The binder covers a patch of a DUF4160 domain-containing protein from Gammaproteobacteria. This surface combines the aromatic and acidic side chains of the target's N-terminal segment with a strand, its preceding loop and part of a later helix. All structures and binding effects here are computed predictions, not measurements.

Target sequence: MSFKGTKWFYEDSPEQFESLDELTEHLHSLLSSQTLVSDDIDPDGPVLTEIKQLVKRVDGLKIEIYSNEHPPPHFHVITSDSKASFRLDNCELIEGSLTSKQKRKVEYWFNEMNAKKALISVWNNTRPANCTVGQYYEIGNE

Starting minibinder, 86 residues: NRRREMRKFIYKVMKDLFDTASKMSDEEIKKQIENMDKLLEEELKKHPEFKKFPKKEQEKLKKKLKVMMRELLEEVRRLKKEEEKQ

Binder helix 1 runs from target D42 and D44, past F3, to M1, while helix 5 lies against target W8 and M1. Each mutant is built on and compared with the reference, the best design so far.

## Mutant 1

L to M at position 79 improves predicted binding. Both side chains rest against target M1, but binder K80 and E83 now reach it too. Flexible methionine may let the end of helix 5 settle around the target's N-terminus. This becomes the reference.

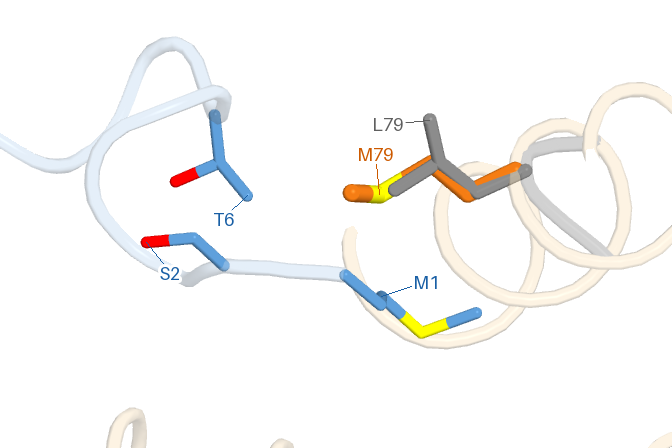
L to M at position 79, with the old side chain gray, the new one orange and target M1, S2 and T6 blue. Throughout, dashed lines are the polar contacts of just the one model drawn; the description keeps to bonds found in a majority of the models.

## Mutant 2

With Y to F at position 11 and M to E at position 68, the binder is predicted to bind more tightly. F11 still lies against target F3, E11 and D12, without tyrosine's hydrogen bond to D12. Where M68 only grazes the target, E68 hydrogen-bonds to W8, despite the nearby negative charge of target E50. Either substitution could be responsible, and both are carried forward.

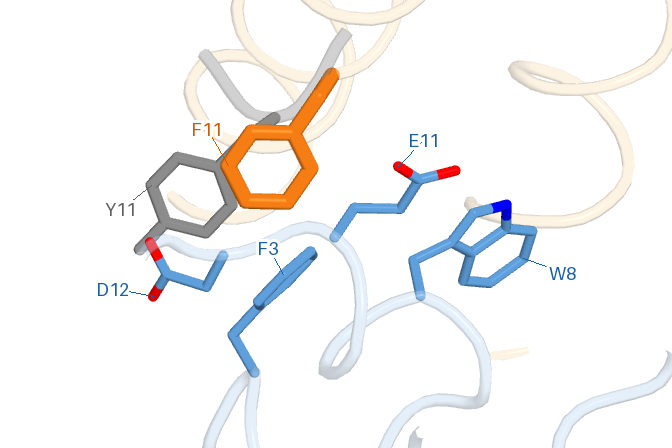
Y to F at position 11, with target F3, W8, E11 and D12.

## Mutant 3

R to N at position 7 with E to T at position 75 is computed to be unfavorable. Binder R7 forms a salt bridge with target E11 and a hydrogen bond to the L48 backbone, whereas the shorter asparagine holds no lasting contact. T75 sits more firmly against target W8, but apparently does not compensate. Neither is kept.

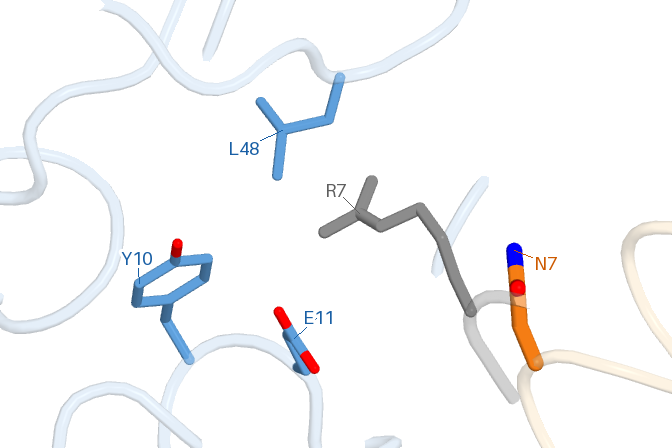
R to N at position 7, with target Y10, E11 and L48.

## Mutant 4

Predicted binding is greatly reduced by F to K at position 11 with L to Y at position 72. In the reference, F11 covers target F3, E11 and D12, and L72 meets target W8. The mutant cannot be placed reliably, so its contacts are unknown. A charge beside target F3 or crowding at W8 could be the cause. The reference stands.

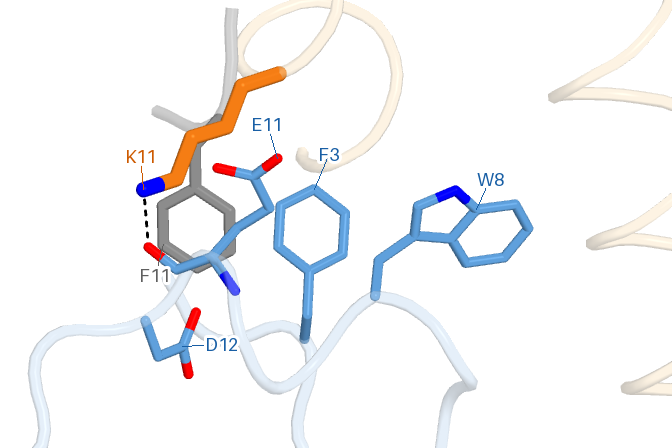
F to K at position 11, with target F3, W8, E11 and D12.

## Mutant 5

Combining F to E at position 18 with L to Y at position 72 gives a mutant predicted to bind far more weakly. E18 stays against target M1, S2 and F3 and hydrogen-bonds to the S2 backbone, but loses T6. Y72 extends from target W8 to F3 and T6, while binder E83 leaves M1. Burying a carboxylate in place of a phenyl ring is probably costly, though tyrosine may contribute. Both are dropped.

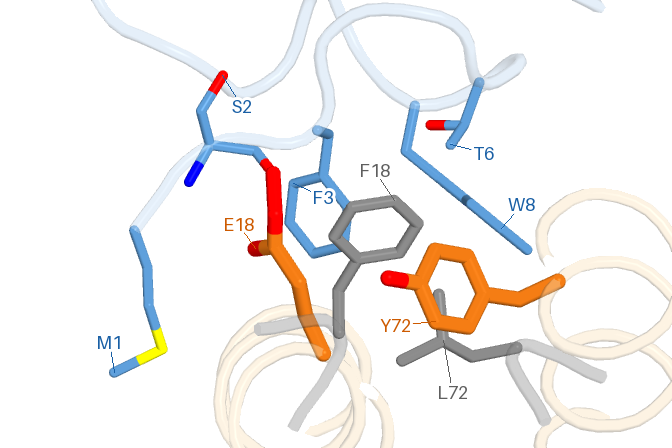
F to E at position 18 and L to Y at position 72, with target M1, S2, F3, T6 and W8.

## Mutant 6

R to F at position 7 plus E to Y at position 71 is computed to be strongly unfavorable. These substitutions remove the charges that pair with target E11 and K7, respectively. No dependable model of the complex emerges, so a mismatch between the rings and these polar sites is only an inference. Neither is kept.

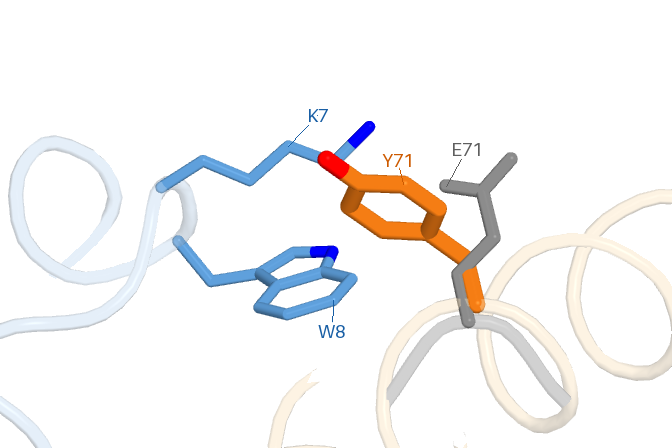
E to Y at position 71, with target K7 and W8.

## Mutant 7

I to H at position 10 with E to D at position 71 greatly improves predicted binding. I10 has no stable partner on the target, whereas H10 lies against E11 and hydrogen-bonds to it. D71 still touches target W8 but loses the salt bridge to K7. The binder also shifts: its R3 pairs with target D42, and its R7 trades the salt bridge with target E11 for a backbone hydrogen bond and packing. This is the new reference.

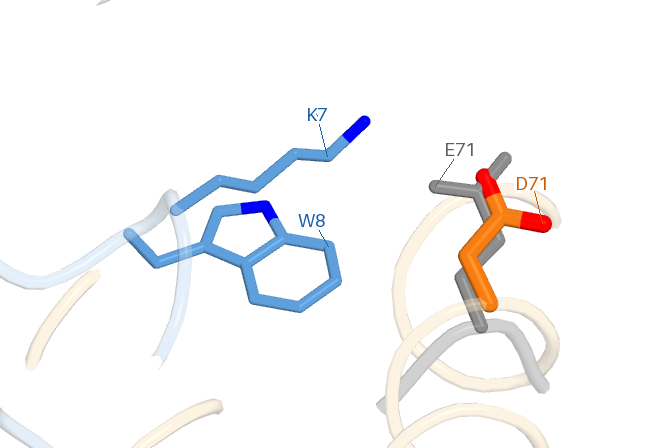
E to D at position 71, with target K7 and W8.

## Mutant 8

D to E at position 71 leaves predicted binding essentially unchanged. The longer acid regains the salt bridge to target K7, while binder E68 loses its hydrogen bond to W8. This reversal isolates H10 as the likely source of the preceding gain, plausibly because histidine offers target E11 a polar partner. The reference retains D71.

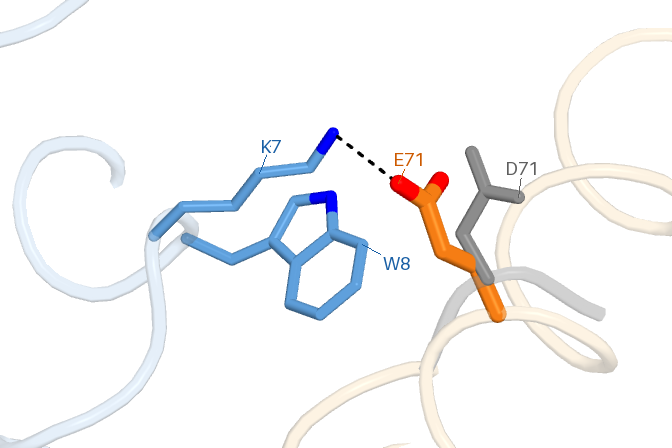
D to E at position 71, with target K7 and W8.

## Mutant 9

K to R at position 8 is computed to be about neutral. Lysine only brushes target S13, and arginine only brushes E15, suggesting a peripheral position. K8 stays.

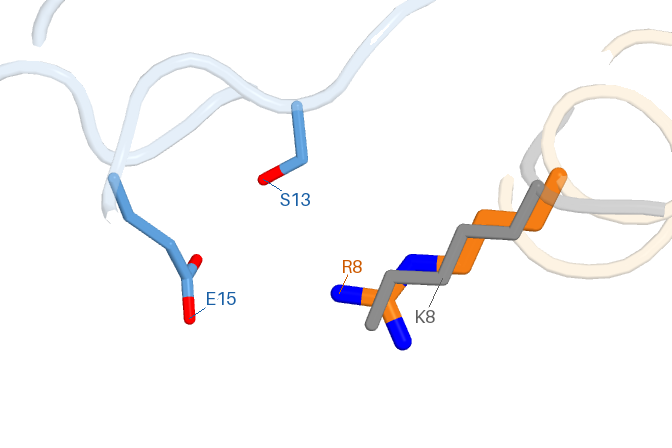
K to R at position 8, with target S13 and E15.

## Mutant 10

Predicted binding is about the same with S to A at position 22 and D to E at position 71. Alanine meets target M1 more fully than serine, and E71 pairs with target K7, but binder R3 loses its salt bridge to D42. These changes may be small or may cancel. Neither substitution is adopted.

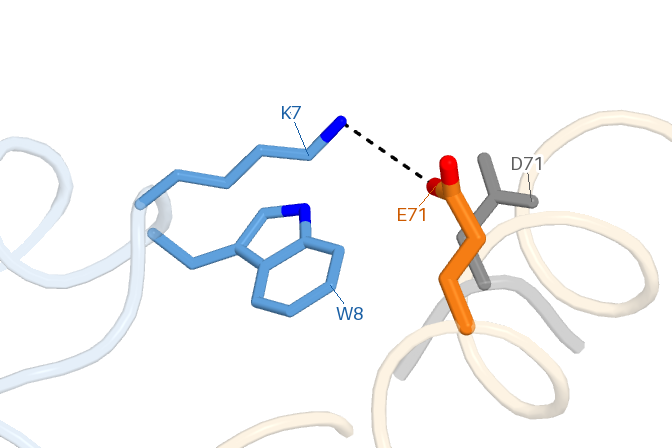
D to E at position 71, with target K7 and W8.

## Mutant 11

E to D at position 49 has no appreciable effect on predicted binding. Neither acid engages the target from this site in helix 4, and the reference stands.

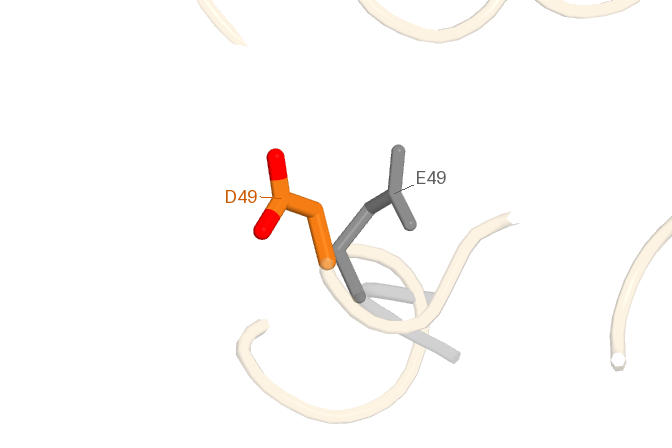
E to D at position 49, with no target residue close enough to draw.

## Mutant 12

After L to V at position 44, predicted binding is unchanged. This helix 3 residue makes no sustained contact with the target in either form. L44 is retained.

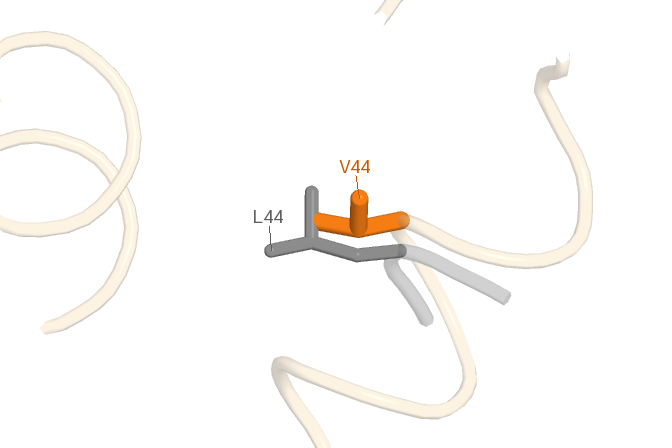
L to V at position 44, with no target residue close enough to draw.

## Mutant 13

E to M at position 43 with D to E at position 71 is computed to be roughly neutral. Position 43 remains outside the interface, and the restored salt bridge to target K7 again brings no evident benefit. Neither is carried forward.

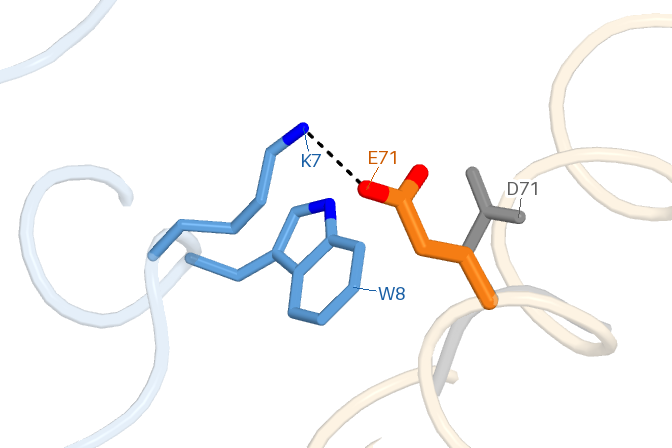
D to E at position 71, with target K7 and W8.

## Mutant 14

With K to L at position 15 and D to E at position 71, the mutant is predicted to bind about as tightly as the reference. Leucine leans on target F3 as lysine does, perhaps because lysine's hydrocarbon stem already supplies enough nonpolar surface. E71 again pairs with target K7. The reference stays.

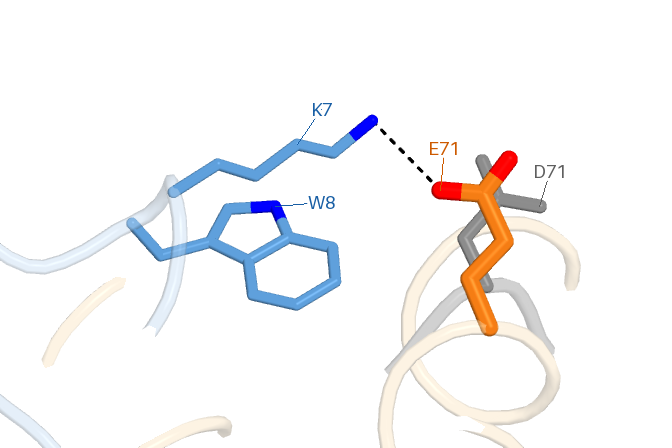
D to E at position 71, with target K7 and W8.

## Mutant 15

R to M at position 3 leaves predicted binding unchanged. Methionine gives up the salt bridge to target D42 and only skims V47, so arginine's contacts at this edge appear dispensable. Without a gain, R3 remains.

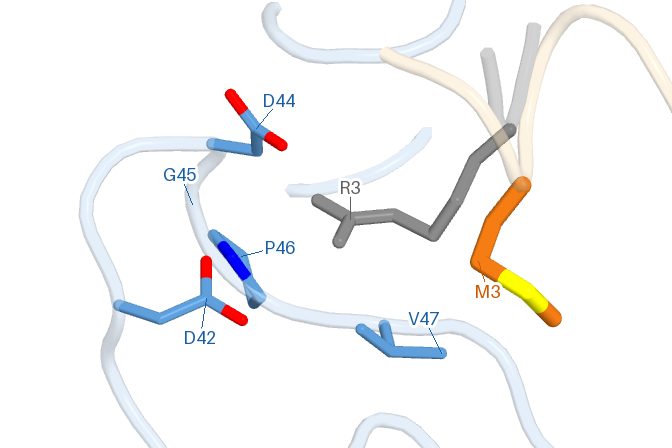
R to M at position 3, with target D42, D44, G45, P46 and V47.

## Mutant 16

K to Q at position 64 and E to D at position 68 together make little difference to predicted binding. Q64 replaces a salt bridge to target E50 with a hydrogen bond. D68 loses the hydrogen bond to target W8 but still lies against it, close to E50. This polar region seems tolerant, and neither substitution is kept.

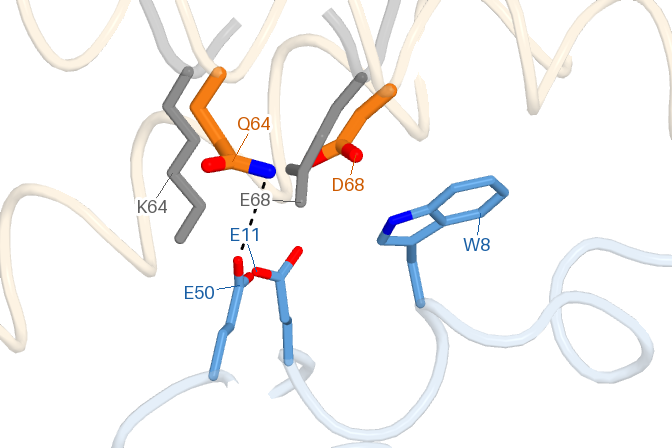
K to Q at position 64 and E to D at position 68, with target W8, E11 and E50.

## Mutant 17

M to Y at position 79 reduces predicted binding. Tyrosine keeps contact with target M1 and adds a hydrogen bond to its backbone. Binder E75 now touches M1, but K80 and E83 let go of it. The rigid ring may disturb the fit that methionine allows. M79 stays.

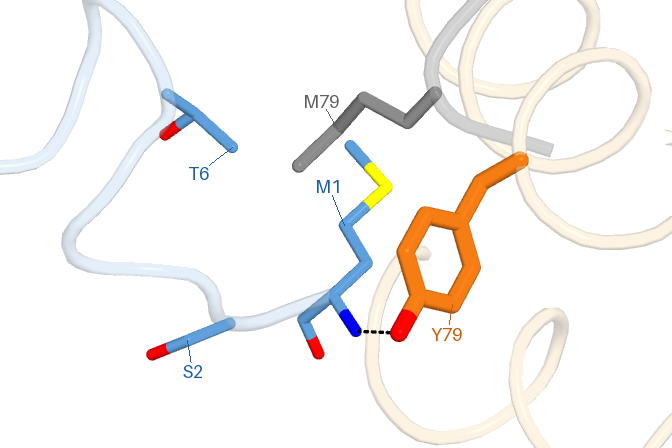
M to Y at position 79, with target M1, S2 and T6.

## Mutant 18

K to I at position 15 with M to Q at position 79 is computed to be strongly unfavorable. I15 still meets target F3, and Q79 still meets M1, adding a hydrogen bond to the S2 backbone. Farther away, binder R7 and H10 lose their packing against target E11, although S22 gains contact with target M1 and D71 pairs with K7. Polar glutamine may suit M1 poorly, or branched isoleucine may disturb helix 1; the two effects cannot be separated. Both are dropped.

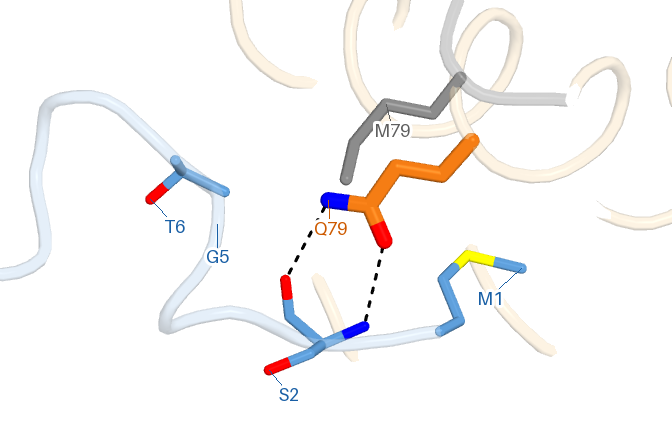
M to Q at position 79, with target M1, S2, G5 and T6.

## The resulting design

Mutant 7 is the best overall, with a confidently modelled interface, and is predicted to bind far more tightly than the start. It carries H10, F11, E68, D71 and M79.

Final sequence: NRRREMRKFHFKVMKDLFDTASKMSDEEIKKQIENMDKLLEEELKKHPEFKKFPKKEQEKLKKKLKVEMRDLLEEVRRMKKEEEKQ

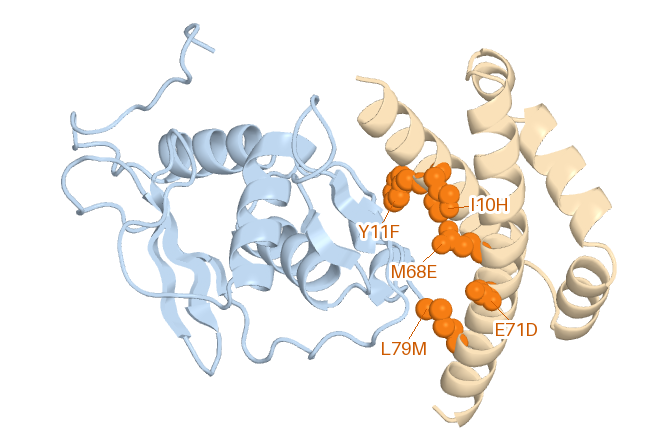
The final complex, with the target pale blue, the binder pale orange and side chains that differ from the start as orange spheres.

The predictions favor a nonpolar face over target M1, F3 and W8, supplied by binder F11, M14, F18, L72 and M79. At position 79, methionine does better than leucine or tyrosine, with binder K80 and E83 joining it around target M1. Beside this face, they favor polar partners for target E11: histidine at position 10 and, less certainly, arginine at position 7. Either acid serves at position 71, and apparently at 68, next to target W8. The salt bridges from binder positions 3, 64 and 71 seem optional, and substitutions away from the interface bring no predicted gain.

The predictions argue against charges at positions 11 and 18, replacing R7, tyrosine at 71, 72 or 79, and glutamine at 79. Of these, only tyrosine at 79 is tested alone. On this surface, an added hydrogen bond does not appear to repay a disturbed nonpolar fit.